# Editing a minibinder against a bacterial DinB-like protein

A glutamate on one of the target's helices sits where two helices of the starting binder arrive, and both make hydrogen bonds with it. The target is a bacterial DinB-like domain-containing protein, and the binder is a 63-residue minibinder with three helices. All structures and binding effects here are predictions, not measurements, and may be mistaken.

Target sequence: MTAKEAILLNFKETRRRSINLWKGIPIDFLHWKPDHEAMSCIEMVRHVLESEHIYHVIIQNRGELGDFKSPWDNLPYTTVEQELDFAQFFSDKFMQEIKDYSEDDLSTIEIIRPTKNQRKILGDYLNRIVFHEAVHMGQLLSYLRTLGIERPLIWD

Starting binder: MSFLDLYNPDDDSADALIAFIHAFEARGFDWDELKASDTPEGRLFRRAYRRLKARRQWQLDHI

Co-folded model of the target and the binder:
Amino acid sequence: MTAKEAILLNFKETRRRSINLWKGIPIDFLHWKPDHEAMSCIEMVRHVLESEHIYHVIIQNRGELGDFKSPWDNLPYTTVEQELDFAQFFSDKFMQEIKDYSEDDLSTIEIIRPTKNQRKILGDYLNRIVFHEAVHMGQLLSYLRTLGIERPLIWD
Amino acid sequence: MSFLDLYNPDDDSADALIAFIHAFEARGFDWDELKASDTPEGRLFRRAYRRLKARRQWQLDHI
Repeated sequence: MTAKEAILLNFKETRRRSINLWKGIPIDFLHWKPDHEAMSCIEMVRHVLESEHIYHVIIQNRGELGDFKSPWDNLPYTTVEQELDFAQFFSDKFMQEIKDYSEDDLSTIEIIRPTKNQRKILGDYLNRIVFHEAVHMGQLLSYLRTLGIERPLIWD
Repeated sequence: MSFLDLYNPDDDSADALIAFIHAFEARGFDWDELKASDTPEGRLFRRAYRRLKARRQWQLDHI
């Protein structure tokens, strides 16, 4: 298995588990949050999906985001299905661009964000995106536990 | 019901702020007119919209 194949597999399996979790959030709790500073459940779903696209733009720029206008700006929060449907186009484009990188690109292309004091090779940056999604899965599992809601199986 | 009753000054989440600005549209207000109007509704809308933009910018700065 190549490094690219391992990265793509990790994206696919992490998103499959996220979707199982997100679809298990009862509709009455989509807007629930543990405190006034936290993201709500549905806001966190969008945050993961939008952040993937933002990271994709950063990768395309090899660095700083620049004058970015998010496609998600001002969109109402409705359902997990709507969030998934809206994000599908952006996620598919990103996965295809990952497939188009060579194995050498993963270690030679650098993503440099001076405003964040960040310098990472492409392969590391791609793994970080999946790490970010997994952290938010853990946060949502904790929300569901706090609410006393049965958590979907995500350990398969 | 008054928009002041719907407005939560303590909730900075994008979820709550987006819901609030869309409540104007649901009641027949046009966002572009509200952005320019010197009415109580226009001033409240612009306040909520600025808070939303600030929250969104904070999110972008921390990605």

That glutamate is Glu43. The binder's first helix and the loop before it meet target His31, Lys33, Ser40, Glu43 and Tyr77. Its third helix runs past target Glu50, Asp73 and Ile54 toward Lys116. Each variant is built on the running best, initially the starting design, and compared with it.

## p.Asp12Met

Binder Asp12, in the loop before the first helix, only grazes target His36. Replacing it with methionine strongly disfavors predicted binding.

Met12 finds no lasting partner. Binder Asp15 gains a backbone hydrogen bond to target Glu43 but stops packing on target Ser40. Binder Asp11 loses its salt bridge to target Lys33, and binder Gln59 its hydrogen bond to Glu43. Asp12 may therefore help shape the loop that positions its neighbors.

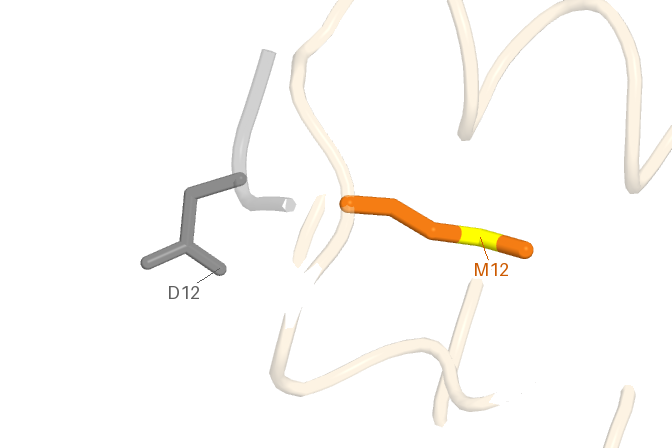
Close-up of p.Asp12Met with the old binder laid onto the new pose, the old side chain gray and the new one orange; target residues would be blue, but none is near enough to draw. Dashes in these pictures mark polar contacts in a single prediction; the description keeps to bonds found in a majority of the models.

## p.Gln59Asp

Binder Gln59, on the third helix, hydrogen-bonds to target Glu43. With aspartate here, predicted binding worsens sharply.

The variant has no reliable bound arrangement. A likely reason is repulsion, since the edit brings a carboxylate near target Glu43 and Glu50.

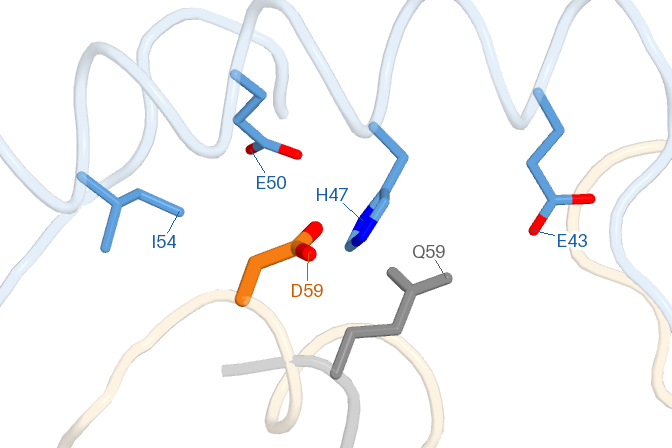
The p.Gln59Asp variant laid onto the earlier pose, with target Glu43, His47, Glu50 and Ile54.

## p.Asp11Asn, p.Ser13Gly and p.Ala14Met

In the binder's loop, Asp11 forms a salt bridge with target Lys33, while Ser13 hydrogen-bonds to that lysine and rests against it. Binder Ala14, on the first helix, bonds to target Glu43 through its backbone. With all three edited, computed affinity falls far below that of the running best.

No trustworthy complex emerges. The edits remove a charge, remove a hydroxyl and add bulk, and any of these could be responsible.

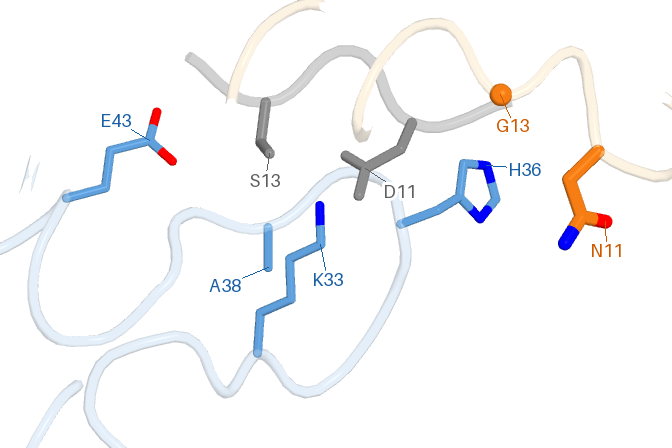
Edits p.Asp11Asn and p.Ser13Gly laid onto the earlier pose, with target Lys33, His36, Ala38 and Glu43.

## p.Ile18Thr

Binder Ile18, on the first helix, packs against target Asn74 and Tyr77. In the threonine variant, the modelled interaction is strengthened, and this design becomes the running best.

Thr18 stays against Tyr77 and lets go of Asn74. A smaller, more polar side chain may suit this partly polar loop, though the contacts alone do not explain the gain.

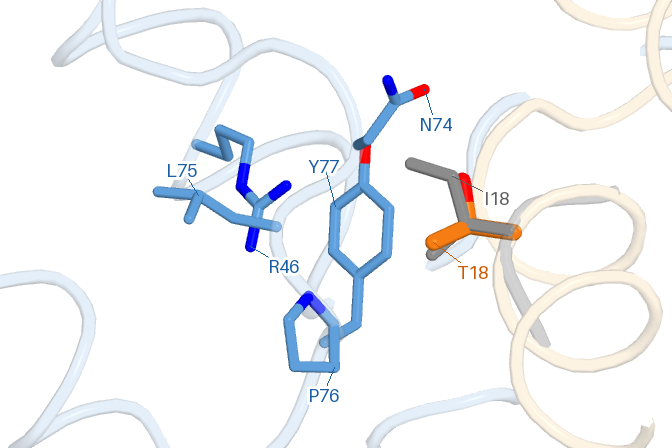
Close-up of p.Ile18Thr with target Arg46, Asn74, Leu75, Pro76 and Tyr77.

## p.Thr18Val, p.His22Asn and p.Leu52Lys

Binder Thr18 rests on target Tyr77. One turn along, binder His22 hydrogen-bonds to the backbone of target Asn74 and lies against Pro76, while binder Leu52, on the third helix, just brushes Asn74. Together, these edits are expected to lower affinity greatly.

The binder's placement becomes uncertain. Losing the threonine hydroxyl or the histidine ring could matter, as could the new charge, but their effects cannot be separated.

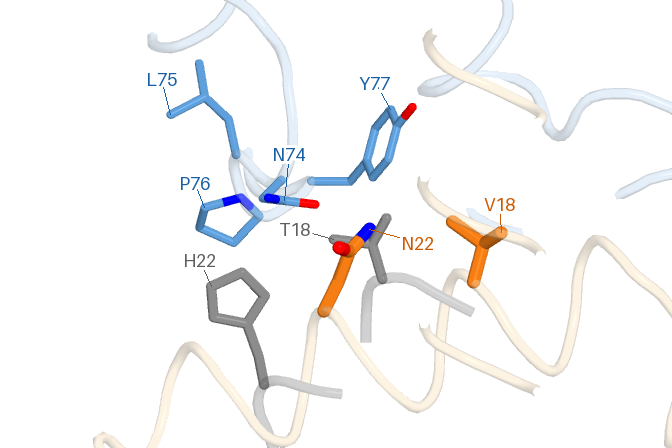
Edits p.Thr18Val and p.His22Asn laid onto the earlier pose, with target Asn74, Leu75, Pro76 and Tyr77.

## p.Ala14Asp

Binder Ala14 holds target Glu43 by a backbone hydrogen bond. Aspartate at this position heavily disfavors predicted binding.

There is no dependable pose to inspect. A backbone bond brings the side chain close to its partner, so there is probably little tolerance for extra bulk, or for a negative charge beside the glutamate.

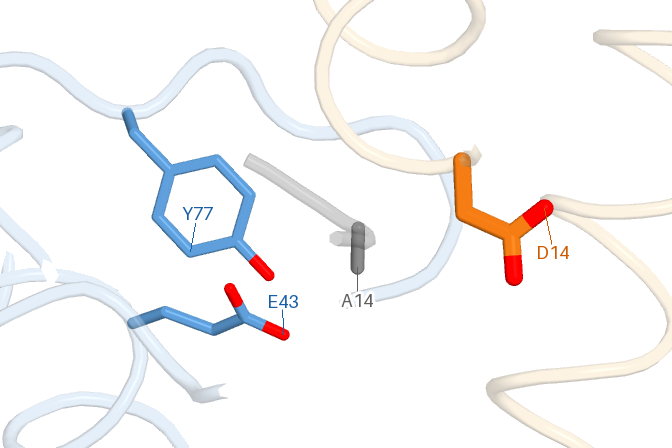
The p.Ala14Asp variant laid onto the earlier pose, with target Glu43 and Tyr77.

## p.Leu60Tyr

In the running best, binder Leu60 on the third helix nestles against target Ile54 and Phe68. With tyrosine in its place, predicted binding worsens.

Tyr60 keeps Ile54 and hydrogen-bonds to target Glu50, but leaves Phe68. Elsewhere, binder Arg55 and Asp61 gain salt bridges to target Glu43 and Lys116 respectively, binder Ala14 packs on Glu43, and binder Ser13 loses its hydrogen bond to target Lys33. Leucine probably fits this hydrophobic patch better, and the new polar contacts apparently do not compensate.

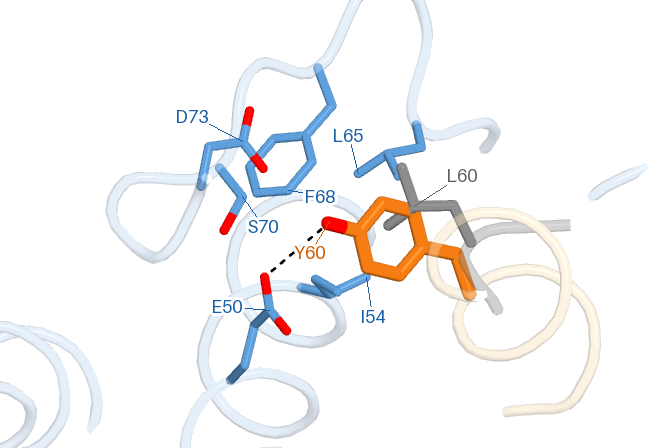
Close-up of p.Leu60Tyr with target Glu50, Ile54, Leu65, Phe68, Ser70 and Asp73.

## p.Gln59Ser

Binder Gln59 makes only glancing contact with target Glu43 in the running best. With serine, computed affinity decreases.

Ser59 has no steady partner, although binder Ala14 now packs on Glu43. The lost contact is too faint to explain much, but serine may be too short to reach the target, and it supports helices less well than glutamine.

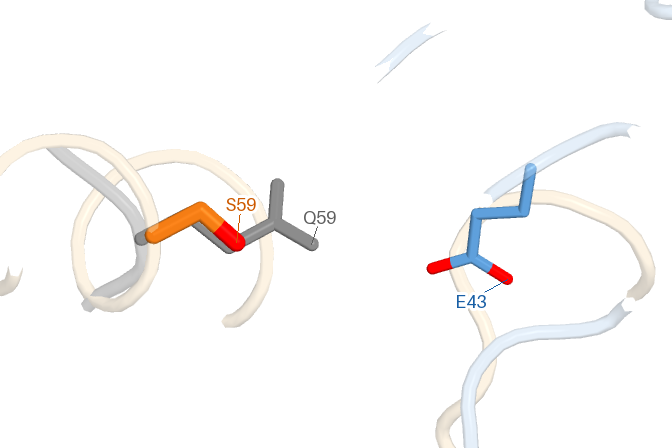
Close-up of p.Gln59Ser with target Glu43.

## p.Asp15Ala, p.Trp31Ser and p.Lys53Gln

Binder Asp15, on the first helix, hydrogen-bonds to target His31 and Ser40, packs against them and against Glu43 and Tyr77, and bonds to Glu43 through its backbone. Binder Trp31, on the second helix, leans on target Asn74, while binder Lys53, on the third, has no regular partner. In this variant, the modelled interaction is greatly weakened.

Ala15 retains the Glu43 and Tyr77 contacts but loses His31 and Ser40. Neither Ser31 nor Gln53 engages the target steadily. Binder Asp11 and Ser13 lose their bonds to target Lys33, and binder Leu60 slips off target Phe68. Binder Thr18, Gln59 and Asp61 gain contacts with target Asn74, His47 and Lys116 respectively. The broken polar network around Asp15 is a plausible cause, but removing the tryptophan could also hurt.

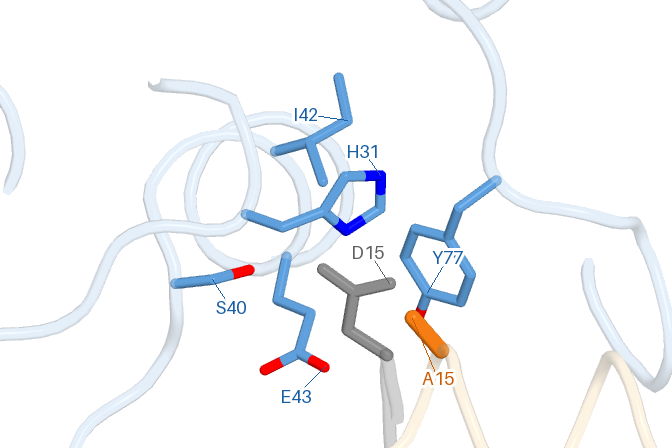
Close-up of p.Asp15Ala with target His31, Ser40, Ile42, Glu43 and Tyr77.

## p.Arg55Gln

Binder Arg55, on the third helix, hydrogen-bonds to the backbone of target Glu37. Glutamine here is expected to leave affinity about the same, so the running best keeps its arginine.

Gln55 makes no lasting contact, which suggests that the bond to this target loop contributes little.

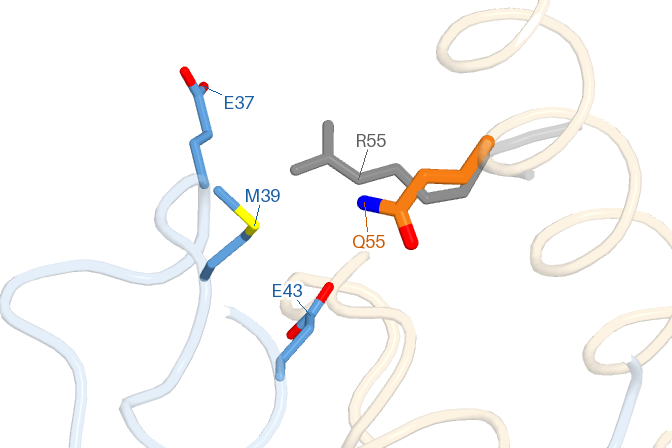
Close-up of p.Arg55Gln with target Glu37, Met39 and Glu43.

## p.Asp10His, p.Ala14Trp and p.Leu60Val

Binder Asp10, in the loop, skims target His36. Binder Ala14 has its backbone bond to target Glu43, and binder Leu60 covers target Ile54 and Phe68. This combination strongly disfavors predicted binding.

No convincing pose is found. Tryptophan may crowd Glu43, and the shorter valine may underfill the hydrophobic patch, but no single edit can be blamed.

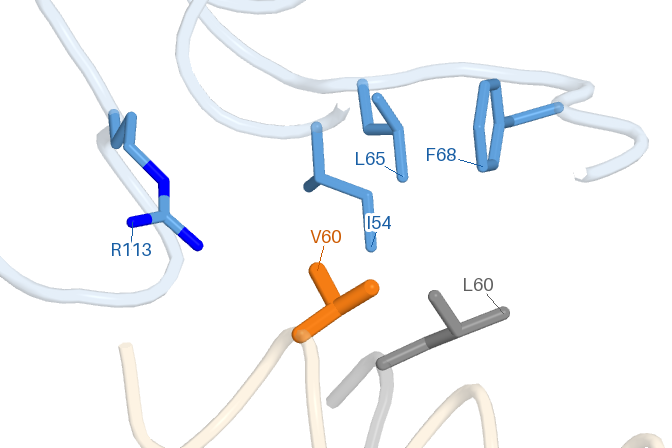
Close-up of p.Leu60Val with target Ile54, Leu65, Phe68 and Arg113.

## p.Asn8Met, p.Lys53Gln and p.Asp61Leu

Binder Asn8, in the loop, touches target His36 lightly, and binder Lys53 has no steady contact. Binder Asp61, late in the third helix, bonds to target Lys116 through its backbone. With these edits, predicted binding worsens markedly.

The complex is too uncertain for contacts to be read. Losing a negative charge near Lys116 is one possible cause among several.

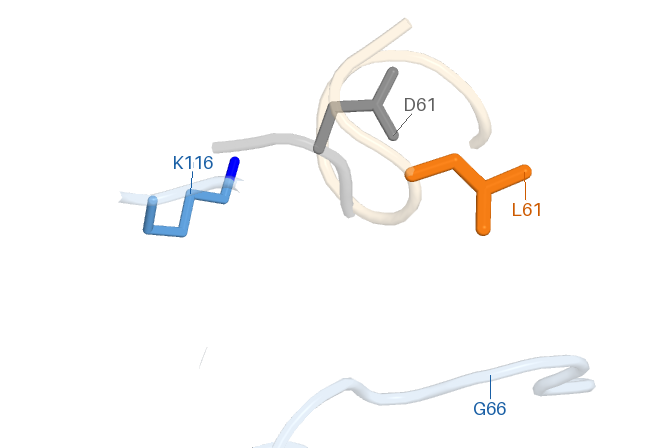
Edit p.Asp61Leu laid onto the earlier pose, with target Gly66 and Lys116.

## p.Asp61Tyr

Here binder Asp61, with its backbone bond to target Lys116, is edited alone. Computed affinity drops far below that of the running best.

The variant has no reliable pose. Tyrosine could in principle make the same backbone bond, so the side chain evidently matters. The aspartate probably attracts Lys116, as the salt bridges in the variants carrying p.Leu60Tyr and p.Asp15Ala suggest.

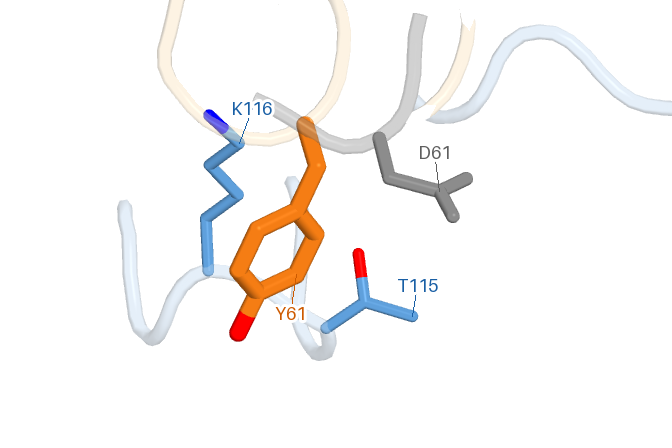
Close-up of p.Asp61Tyr with target Thr115 and Lys116.

## p.Arg56Glu

Binder Arg56, on the third helix, forms salt bridges with target Glu50 and Asp73. In the glutamate variant, the modelled interaction is severely weakened.

No credible bound arrangement remains. Reversing the charge most likely turns attraction to this acidic patch into repulsion.

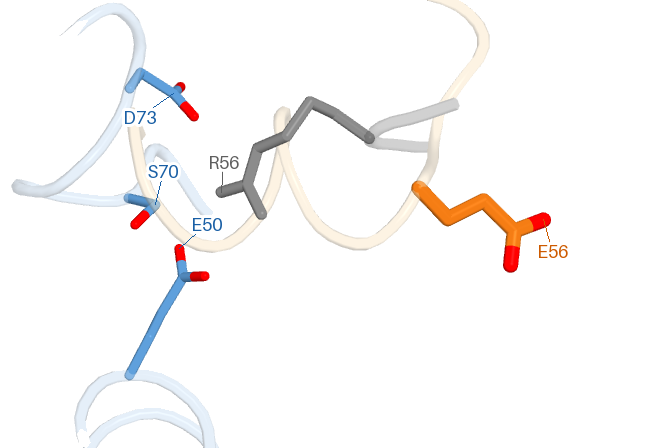
The p.Arg56Glu variant laid onto the earlier pose, with target Glu50, Ser70 and Asp73.

## p.Leu4Glu, p.Tyr49Asn and p.Gln59Lys

Binder Leu4, near the N terminus, has no steady target contact. On the third helix, binder Tyr49 grazes target Asn74 and binder Gln59 grazes target Glu43. These edits together are expected to raise affinity, and all three are carried into the new running best.

Lys59 forms a salt bridge with target Glu50, hydrogen-bonds to His47 and Ser51, and lies along His47. Glu4 and Asn49 have no lasting partners. Binder Arg56 gives up Glu50 and packs on target Asp73, binder Arg55 pairs with target Glu43, binder Ala14 packs on Glu43, and binder Leu60 leaves target Ile54. A long, positive side chain at position 59 is the likeliest source of the gain, consistent with the aspartate and serine results, though it is never tested alone.

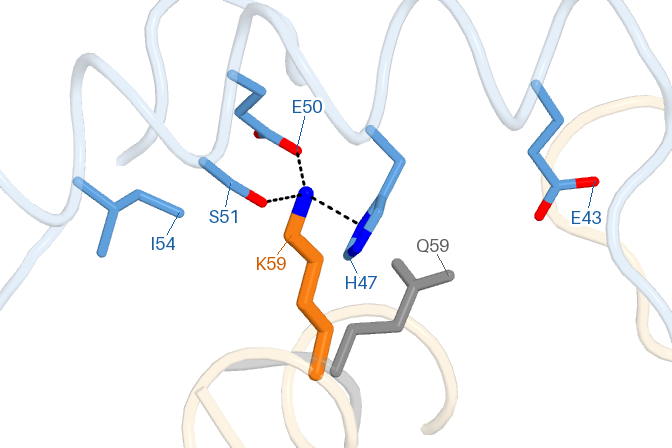
Close-up of p.Gln59Lys with target Glu43, His47, Glu50, Ser51 and Ile54.

## p.Arg55Ser, p.Leu60Asp and p.Asp61Asn

On the binder's third helix, Arg55 now has a salt bridge with target Glu43, Leu60 rests on target Phe68, and Asp61 keeps its backbone bond to target Lys116. Editing all three heavily disfavors predicted binding.

The pose is again unreliable. The edits remove a salt bridge, put a charge against a hydrophobic surface and neutralize the aspartate near Lys116, and each could contribute.

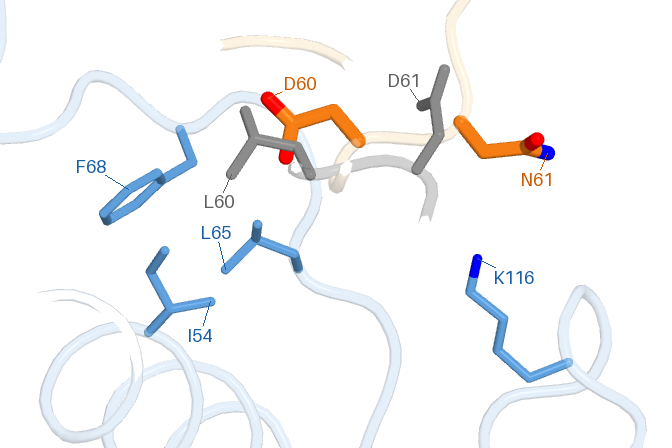
Edits p.Leu60Asp and p.Asp61Asn laid onto the earlier pose, with target Ile54, Leu65, Phe68 and Lys116.

## The resulting design

The best design overall carries p.Leu4Glu, p.Ile18Thr, p.Tyr49Asn and p.Gln59Lys. It is predicted to bind far better than the starting design, and its interface is modelled with confidence.

Final binder: MSFEDLYNPDDDSADALTAFIHAFEARGFDWDELKASDTPEGRLFRRANRRLKARRQWKLDHI

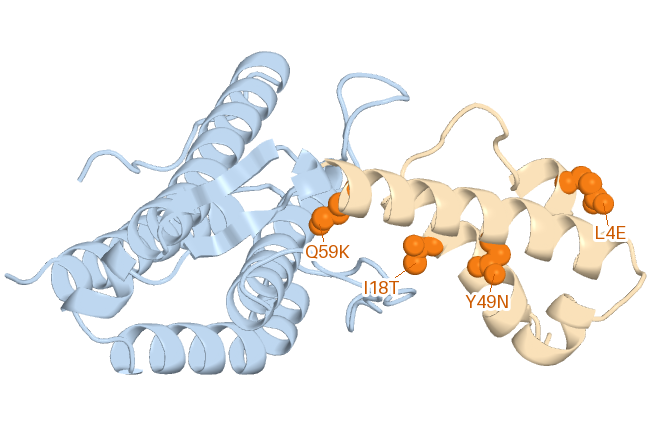
The whole final complex, with the target pale blue, the binder pale orange and the side chains that differ from the start as orange spheres.

## What this target wants from a binder

Along the binder's third helix, the predictions favor complementary charges: Arg56 facing target Asp73, probably Lys59 facing target Glu50, and Asp61 near target Lys116. Position 55 can exchange arginine for glutamine, at least before its salt bridge forms. The favored hydrophobic contact is binder Leu60 against target Phe68. Binder Ile63, never edited, covers target Ser51, Ile54 and Tyr55.

On the first helix and its loop, the predictions favor keeping Asp12, a small Ala14 beside target Glu43, and threonine over isoleucine at position 18 against target Tyr77. Binder Asp11 and Ser13 hold target Lys33, binder Asp15 bonds to target His31 and Ser40, and binder His22 and Trp31 meet the target's Asn74 loop. These five look worth preserving, though they are edited only in combinations.

The predictions argue against acidic side chains at binder positions 14, 56 and 59, serine at 59, tyrosine at 60 or 61, and methionine at 12.